Mutations in an antibody Fv against a carrier domain-containing protein

Target, a carrier domain-containing protein from Spirochaetota (possibly one domain of it): MNPSEKDIEQFIIIRDIISKVTKINKDEIMINSRLYEELKVDPFYSAEIKLLIEEAFHVAINDIEVMNVANIRDIIEIVNEYLQSPDSDFD

Starting Fv, with heavy chain (HC) and light chain (LC) each numbered sequentially: VH: QVQLVQSGAEVKKPGASVKVSCRASGYTFTDFYMSWVRQAPGQGLEWMGWILIKYRILDYSQKLQGRVTMTTDTSTNTVYMELRTLQSDDTAVYYCARDPPESVPPNNDNYTNVWGQGTTVTVSS VL: DVVMTQSPLSLPVTLGQPASISCRSSQSRRRSDGNTDRNWFQQGPGQSPRRLIYKLSNRASGVPDRFSGSGSGTDFTLKISRVEAEDVGVYYCMQVYNLLFTFGGGTKVEIK

A model of the two together, with the target as the first chain:
């Protein structure tokens, strides 16, 4: 039973972005941490976090998909959906 | 040789907590994933959570979130699983299991998936 | 959330005959198999589980070549080409998807 190293690396990148923008200690941010209810991420930060994630992974995330994000696991799923496109820009 | 040795059987009353230990030997403790899996009598396997010690990454099953805590003691190469607010349906055998990272080659002695012997926890009134 | 459905739940077999166990993930169909790790585990009576198959079709160390895994999409299969007495026990499929671990309900294999 081993998690994908790719998914682990994606989690680390996303966790570090959230920590940097919000100043939450990265050790308190878990895969299932609820962004708004538990981590108390202010909507003011949401736009910056989205932009940094898009830049880090070279993706353009649909705003409708962002509305349904509860935790980092949801973000990882969205990122991987964009990266699995046959025409993906990701190297 | 890689070994995972778990603490002994526990009998608890509803509402109590249990803390099960899993002591690792024979490999670099911090480089590997550790999972906890439980099995109620006559039932299947249920994943509880995992920890990657090197990066301090934790994940718990949604069902158990808020009741389970996994901690480590790197001086003794031990992972602990604590389950709080026990109920009768928490009666199970609890296993720790180590998995190699994907970067470990298949022909490496450390590639194997290794399970502890199991710890029986009985919750009864 | 993801549900893993195994079929059959009970599988009586004759020694030396083939056996096949199926597993289906309830997760939406994906375009690629990329980030899904598909495993099979075996648990003998009174024993801890052990891994037989990882990444869909790779045998774990020390697993006899009579065990094979295959599949695509949300469906995958464990086959035993010739059942031996030591193969009795419960078999579990397991999937790692998006850092989420899910076990199937198990298939009890017994000699009839």
């Amino acid at each position: 039973m081993n998690p994908s190293e790719k998914d682990i690396e994606q989690f680390i990148i996303i966790r570090d972005i959230i920590s940097k923008v919000t100043k939450i200690n990265k050790d308190e941010i878990m895969i299932n941490s609820r962004l708004y209810e538990e981590l108390k991420v202010d909507p003011f930060y949401s736009a910056e976090i989205k932009l940094l994630i898009e830049e880090a992974f070279h993706v353009a995330i649909n705003d409708i998909e962002v509305m349904n994000v509860a935790n980092i696991r949801d973000i990882i799923e969205i990122v991987n959906e964009y990266l699995q496109s046959p025409d993906s820009d990701f190297d | 040789q890689v070994q995972l040795v778990q603490s002994g059987a526990e009998v608890k009353k509803p509402g109590a907590s249990v803390k099960v230990s899993c002591r690792a030997s024979g490999y670099t403790f911090t480089d590997f994933y550790m999972s906890w899996v439980r099995q109620a009598p006559g039932q299947g396997l249920e994943w509880m959570g995992w920890i990657l010690i090197k990066y301090r990454i934790l994940d718990y099953s949604q069902k158990l979130q808020g009741r389970v805590t996994m901690t480590t003691d790197t001086s003794t190469n031990t992972v602990y699983m604590e389950l709080r607010t026990l109920q009768s349906d928490d009666t199970a055998v609890y296993y720790c299991a180590r998995d190699p990272p994907e970067s470990v080659p298949p022909n490496n002695d450390n590639y194997t998936n290794v399970w502890g012997q199991g710890t029986t926890v009985t919750v009864s009134s | 959330d993801v549900v893993m459905t195994q079929s059959p739940l009970s599988l009586p077999v004759t020694l030396g005959q083939p056996a096949s166990i199926s597993c289906r993930s309830s997760q939406s169909r994906r375009r690629s198999d990329g980030n899904t790790d598909r495993n099979w585990f075996q648990q003998g009576p009174g024993q801890s589980p052990r891994r037989l198959i990882y990444k869909l079709s790779n045998r774990a160390s020390g697993v006899p070549d009579r065990f094979s895994g295959s599949g695509s999409g949300t469906d995958f299969t464990l086959k035993i080409s010739r059942v031996e007495a030591e193969d009795v026990g419960v078999y579990y499929c397991m999937q790692v998807y998006n850092l989420l671990f899910t076990f199937g309900g198990g298939t009890k294999v017994e000699i009839k």

All structures and changes in binding here are computed predictions, and none has been measured.

1. LC Asn35, in CDR-L1, hydrogen-bonds to target Asp7. Can LC p.Asn35Arg be regarded as beneficial for engagement of the target? Yes, it is predicted to be beneficial, and this candidate becomes the current lead. The arginine forms a salt bridge with target Asp7, lies against Ser4 and Lys6, and hydrogen-bonds to Gln10 and Asn80. Nearby, LC Arg31 gains a salt bridge with target Glu77. A long, positive side chain probably suits this acidic, helical surface better than a short amide.

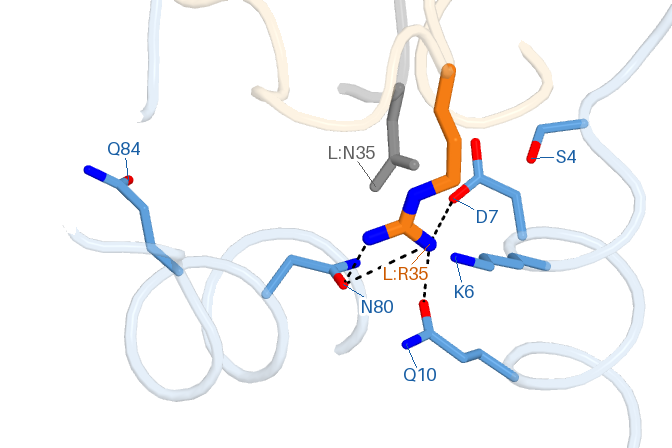
LC p.Asn35Arg, with the old side chain in gray, the new one in orange, and target residues including Asp7, Gln10 and Asn80 in blue. In every panel, a dashed line is a polar contact in that particular model; a bond that most other predictions lack is treated as absent in the text.

2. LC Asn98, in CDR-L3, makes backbone-mediated hydrogen bonds with target Arg73 and touches target Ile76. Does LC p.Asn98Tyr bring about stronger binding than that of the current lead? No, predicted binding weakens, and the asparagine stays. The tyrosine spreads over target Asp7, Arg73, Ile76, Glu77 and Asn80, while LC Arg31 loses its salt bridge with target Asp7. A rigid aromatic ring may be hard to accommodate among these mostly polar groups, despite its wider contact.

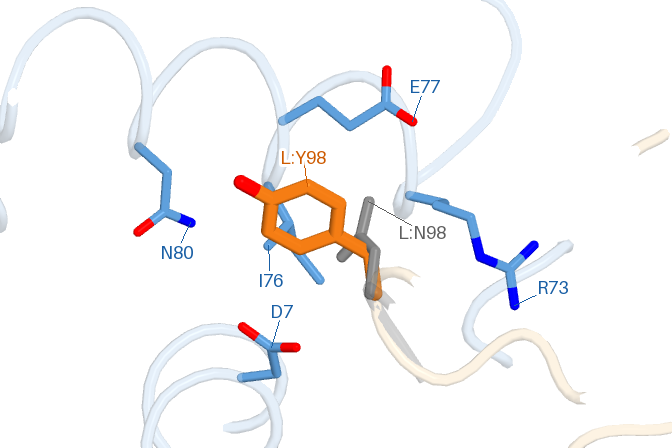
LC p.Asn98Tyr beside target Asp7, Arg73, Ile76, Glu77 and Asn80.

3. LC Asp33, in CDR-L1, only grazes target Asp91, while LC Asn98 meets target Arg73 and Ile76. Relative to the current lead, would LC p.Asp33Glu/p.Asn98Arg be expected to raise or lower binding? Neither; predicted binding is about unchanged, and the pair is dropped. LC Glu33 hydrogen-bonds to target Gln84, and LC Arg98 forms salt bridges with target Asp7 and Glu77. LC Arg31 loses those same partners, which suggests that one arginine merely replaces another.

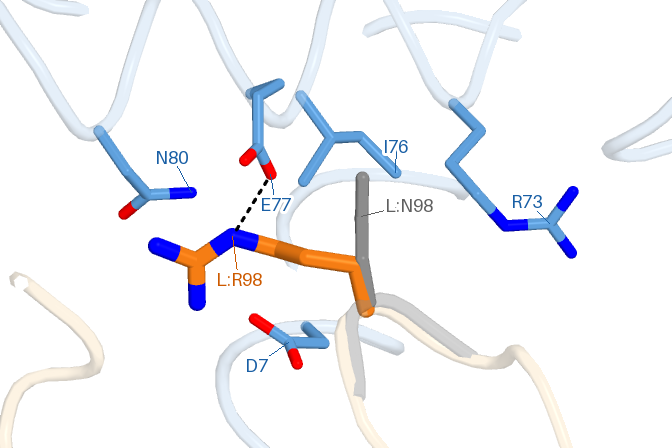
LC p.Asn98Arg with target Asp7, Arg73, Ile76, Glu77 and Asn80.

4. In CDR-H2, HC Leu58 brushes target Met30, and HC Asp59 rests on target Ile31 and pairs with target Arg73. What is HC p.Leu58Tyr/p.Asp59Ser likely to do to binding? It is predicted to diminish it, so the current lead stands. The tyrosine contacts target Met30 and makes a backbone hydrogen bond with target Ile31, but the serine hardly reaches that isoleucine and makes no salt bridge. Losing the charge pair is a plausible cost, though either mutation could be responsible.

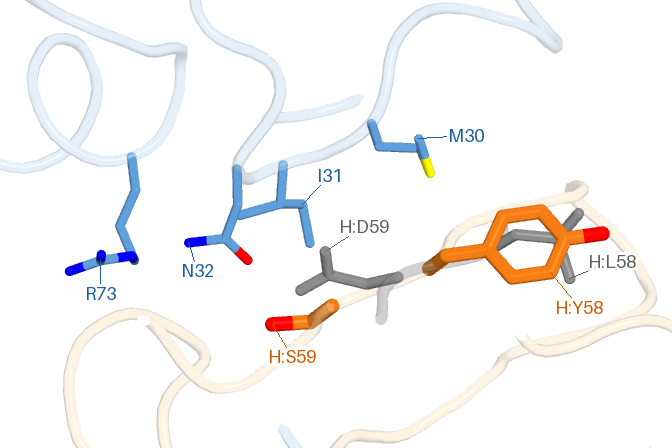
HC p.Leu58Tyr/p.Asp59Ser near target Met30, Ile31, Asn32 and Arg73.

5. LC Arg31, in CDR-L1, forms salt bridges with target Asp7 and Glu77 and touches target Asn80. Would LC p.Arg31His be a step backward for this binder? No, the prediction is more like standing still, and the arginine is retained. The histidine has no lasting contact with the target, but LC Arg35 picks up a salt bridge with target Glu77. The neighboring arginine may thus cover for the missing charge.

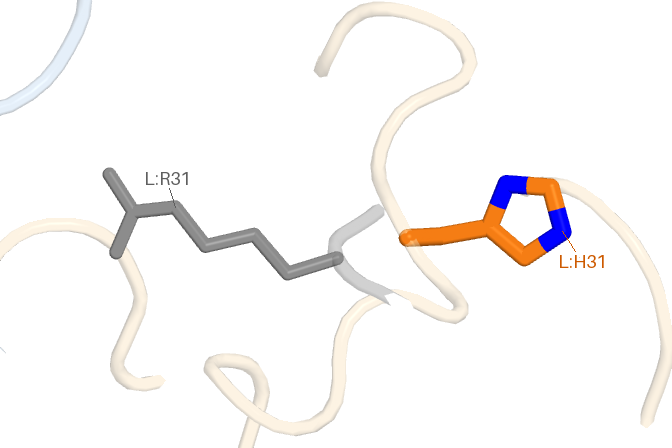
LC p.Arg31His, with the earlier binder overlaid on the new pose and no target residue near enough to draw.

6. HC Pro101, in CDR-H3, makes only glancing contact with target Glu5. Is this a worse binder after HC p.Pro101Ala than the current lead? Yes, it is predicted to bind worse, and the proline stays. Alanine touches the same glutamate just as lightly, so the contacts do not explain the result. Proline restricts the backbone and may help hold this loop in shape.

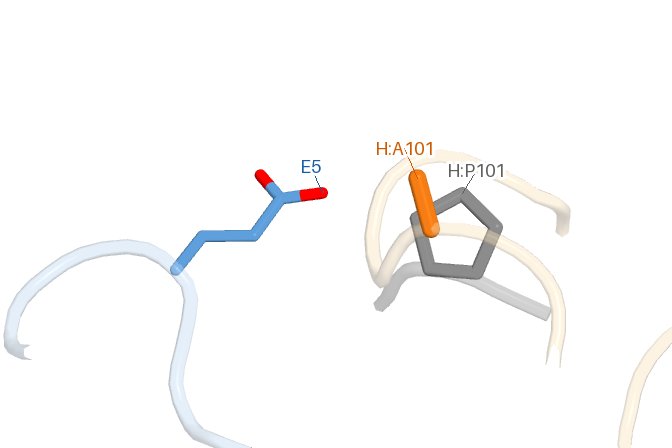
HC p.Pro101Ala next to target Glu5.

7. HC Leu58 lies just within reach of target Met30. Can HC p.Leu58Asn be regarded as beneficial for engagement of the target? No, it is predicted to be detrimental and is discarded. The asparagine settles against target Met30, but HC Tyr55 and Arg56 lose their backbone hydrogen bonds to target Arg15, and HC Arg56 leaves target Asp27. Leucine may matter more for the conformation of CDR-H2 than for its own contact.

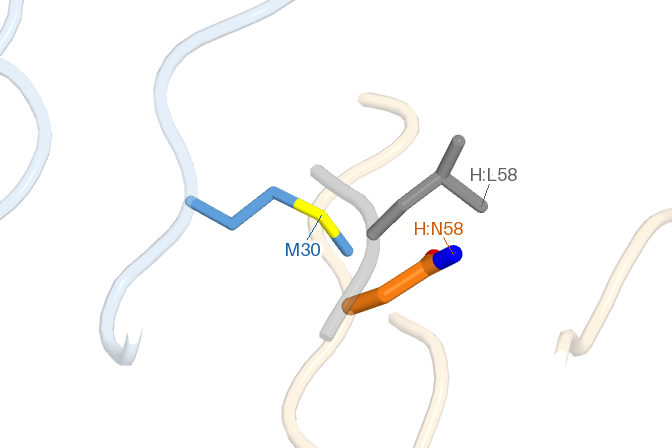
HC p.Leu58Asn next to target Met30.

8. LC Asn98 hydrogen-bonds with target Arg73 and leans on target Ile76. Does LC p.Asn98Thr bring about stronger binding than that of the current lead? No; computed binding roughly matches it, and the mutation is not kept. Threonine preserves the bond from its own backbone to target Arg73, loses the bond to that residue's backbone, and contacts target Arg73, Ile76 and Glu77. This compact polar residue seems easier to accommodate than tyrosine, and its packing may offset the lost polar contacts.

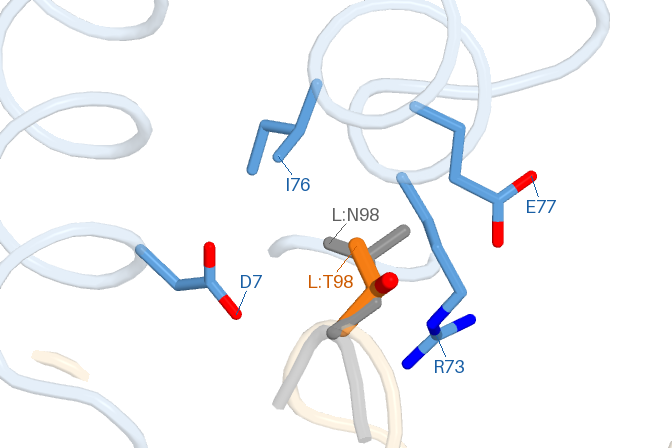
LC p.Asn98Thr with target Asp7, Arg73, Ile76 and Glu77.

9. LC Leu100, in CDR-L3, lies against target Arg73. Relative to the current lead, would LC p.Leu100Gln be expected to raise or lower binding? Raise it, by the prediction, and this candidate becomes the current lead. Glutamine keeps the same contact. Elsewhere, HC Gln65 gains a hydrogen bond to the backbone of target Asn32, while HC Tyr55 and Arg56 lose theirs to target Arg15. A polar amide may be a better neighbor for a charged arginine, although the contacts give no clear explanation.

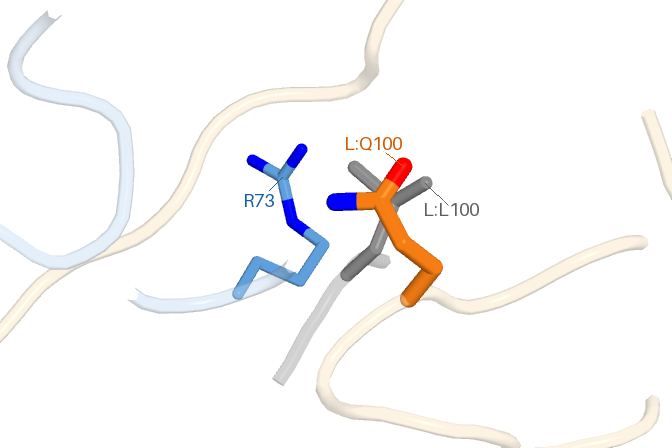
LC p.Leu100Gln beside target Arg73.

10. In the current lead, LC Arg31 pairs with target Asp7 and Glu77 and touches target Asn80 and Gln84. What is LC p.Arg31His likely to do to binding in this setting? Next to nothing is predicted, and the arginine remains. Histidine again makes no stable contact, while LC Asp33 gains a hydrogen bond to target Gln84 and LC Arg35 adds packing against target Asp7. The charge at LC position 31 appears dispensable, at least with LC Arg35 present.

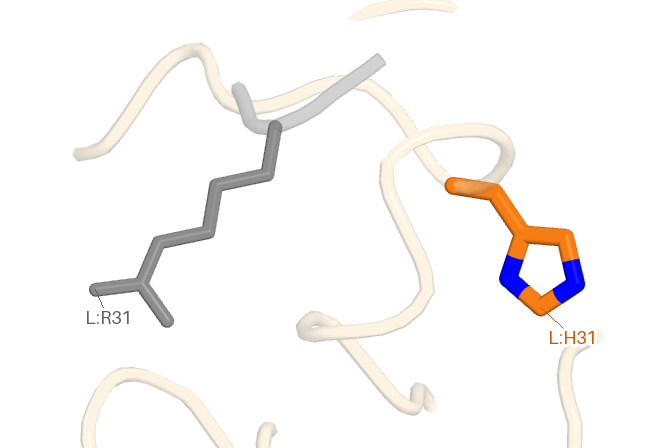
LC p.Arg31His, with the earlier binder superimposed on the new pose and no target residue within drawing range.

11. HC Glu102, in CDR-H3, makes backbone-mediated hydrogen bonds with target Glu5, and their negative charges sit close together. Would HC p.Glu102Asp be a step backward for this binder? No, modelled binding more or less stands still, and the glutamate stays. The shorter aspartate keeps the hydrogen bonds and avoids the close approach of like charges, but LC Arg29 loses a salt bridge with target Glu77. The effects may cancel, or the repulsion may cost little to begin with.

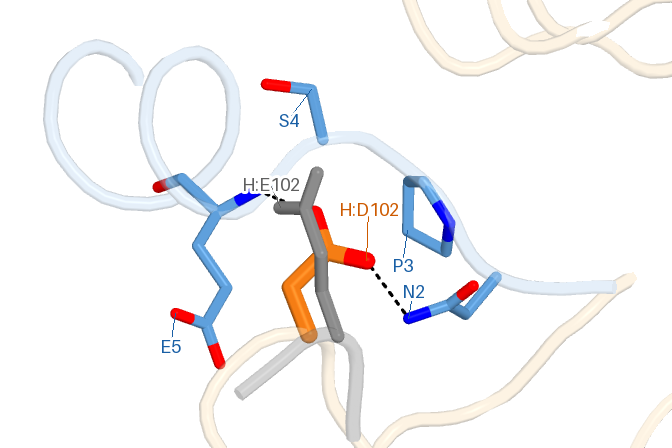
HC p.Glu102Asp near target Asn2, Pro3, Ser4 and Glu5.

12. HC Ser35, in CDR-H1, scarcely reaches target Met1. Is this a worse binder after HC p.Ser35Val than the current lead? No, it is predicted to bind about the same, and the serine is kept. Valine does make nonpolar contact with the methionine. That residue is already well surrounded by the Fv, so further packing probably adds little.

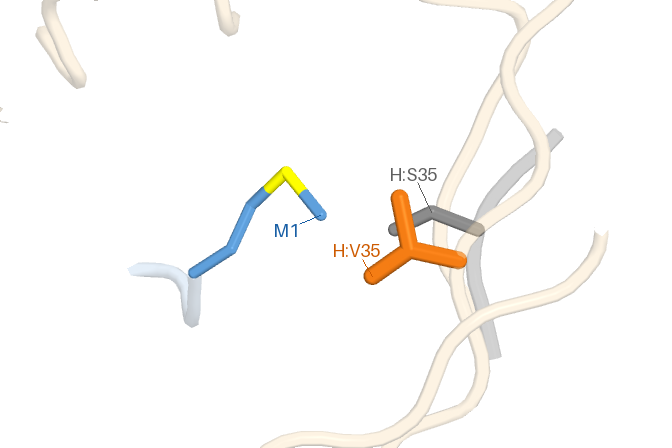
HC p.Ser35Val beside target Met1.

13. HC Leu58 now rests on target Met30, while LC Arg35 pairs with target Asp7 and also contacts target Ser4, Lys6, Gln10 and Asn80. Can HC p.Leu58Pro/LC p.Arg35Asn be regarded as beneficial for engagement of the target? No, it is predicted to be strongly detrimental, and the current lead stands. The proline still meets target Met30, but the asparagine only skims target Lys6, Asn80 and Gln84, without a salt bridge. Undoing the first candidate's gain probably contributes, and proline may distort CDR-H2, but their shares cannot be separated.

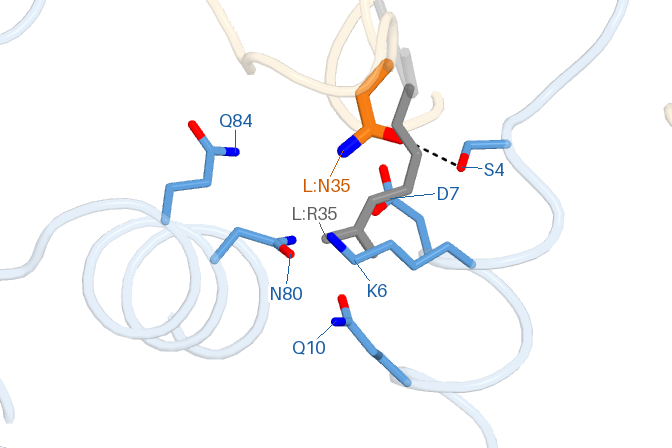
LC p.Arg35Asn with target Ser4, Lys6, Asp7, Gln10, Asn80 and Gln84.

14. LC Gly34, in CDR-L1, has no persistent target contact, and LC Leu99, in CDR-L3, sits against target Asp7, Ile8 and Ile31. Does LC p.Gly34Ala/p.Leu99Phe bring about stronger binding than that of the current lead? Yes, stronger binding is predicted, and both mutations are carried forward. Phenylalanine keeps the leucine's partners and also reaches target Ile76. The alanine stays clear of the target, while LC Arg35 gains a salt bridge with target Glu77. The ring may fill the hydrophobic patch more fully and alanine may steady its loop, but neither is tested alone.

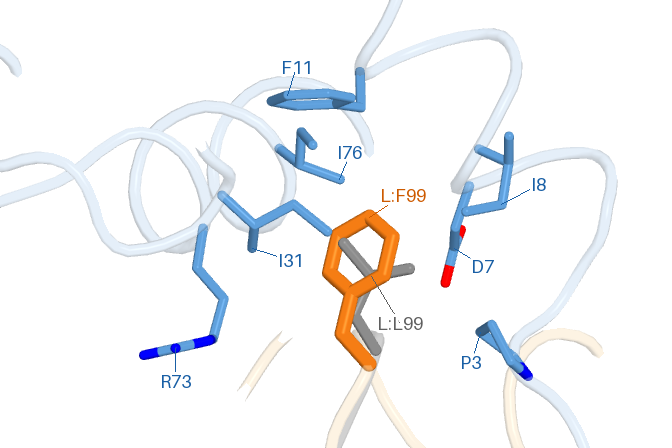
LC p.Leu99Phe among target residues including Asp7, Ile8, Ile31 and Ile76.

15. LC Phe101, in CDR-L3, covers target Met1, Asn2 and Pro3. Relative to the current lead, would LC p.Phe101Leu be expected to raise or lower binding? Neither; it is expected to leave binding about unchanged, and it is not adopted. Leucine touches only target Met1, but LC Phe99 now reaches target Pro3, and HC Ser35 hydrogen-bonds to the backbone of target Met1. These neighbors seem to compensate for the smaller side chain.

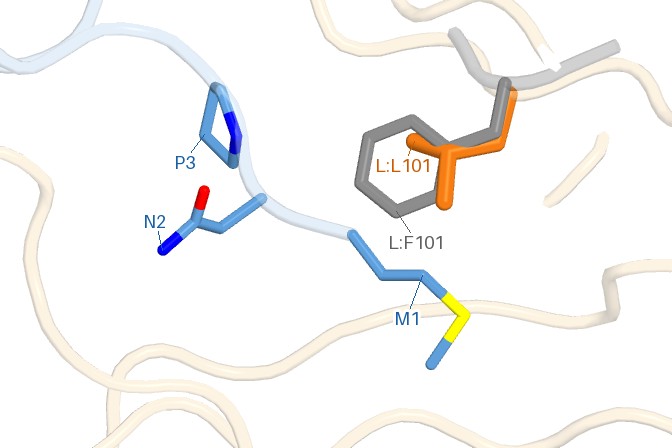
LC p.Phe101Leu with target Met1, Asn2 and Pro3.

The best design overall is candidate 14, which carries LC p.Gly34Ala/p.Asn35Arg/p.Leu99Phe/p.Leu100Gln. It is predicted to bind far better than the starting Fv, and its interface is modelled with confidence.

Its sequence: VH: QVQLVQSGAEVKKPGASVKVSCRASGYTFTDFYMSWVRQAPGQGLEWMGWILIKYRILDYSQKLQGRVTMTTDTSTNTVYMELRTLQSDDTAVYYCARDPPESVPPNNDNYTNVWGQGTTVTVSS VL: DVVMTQSPLSLPVTLGQPASISCRSSQSRRRSDARTDRNWFQQGPGQSPRRLIYKLSNRASGVPDRFSGSGSGTDFTLKISRVEAEDVGVYYCMQVYNFQFTFGGGTKVEIK

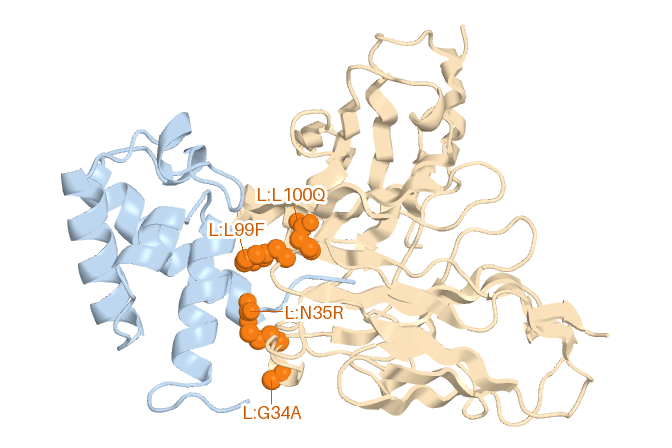
The whole final complex, with the target in pale blue, the binder in pale orange, and side chains that differ from the start as orange spheres.

Against this target, the predictions favor a long, positive side chain at LC position 35, facing target Asp7 and Glu77. Further positive charge at LC positions 31 or 98 appears largely redundant. The hydrophobic patch of target Ile8, Ile31 and Ile76 takes nonpolar partners such as HC Trp50, HC Ile57 and LC Phe99, the last favored in combination with LC Ala34. Beside target Arg73, glutamine is preferred to leucine at LC position 100, with HC Asp59 supplying the opposite charge.

Target Met1 is held by HC Asp99 and enclosed by HC Val37 and Trp115 and LC Met94, Phe101 and Phe103. Leucine serves about equally well at LC position 101, and extra packing from HC position 35 brings no predicted gain. The predictions argue for keeping HC Pro101 and the HC Leu58–Asp59 pair, and for avoiding tyrosine at LC position 98 or the loss of LC Arg35.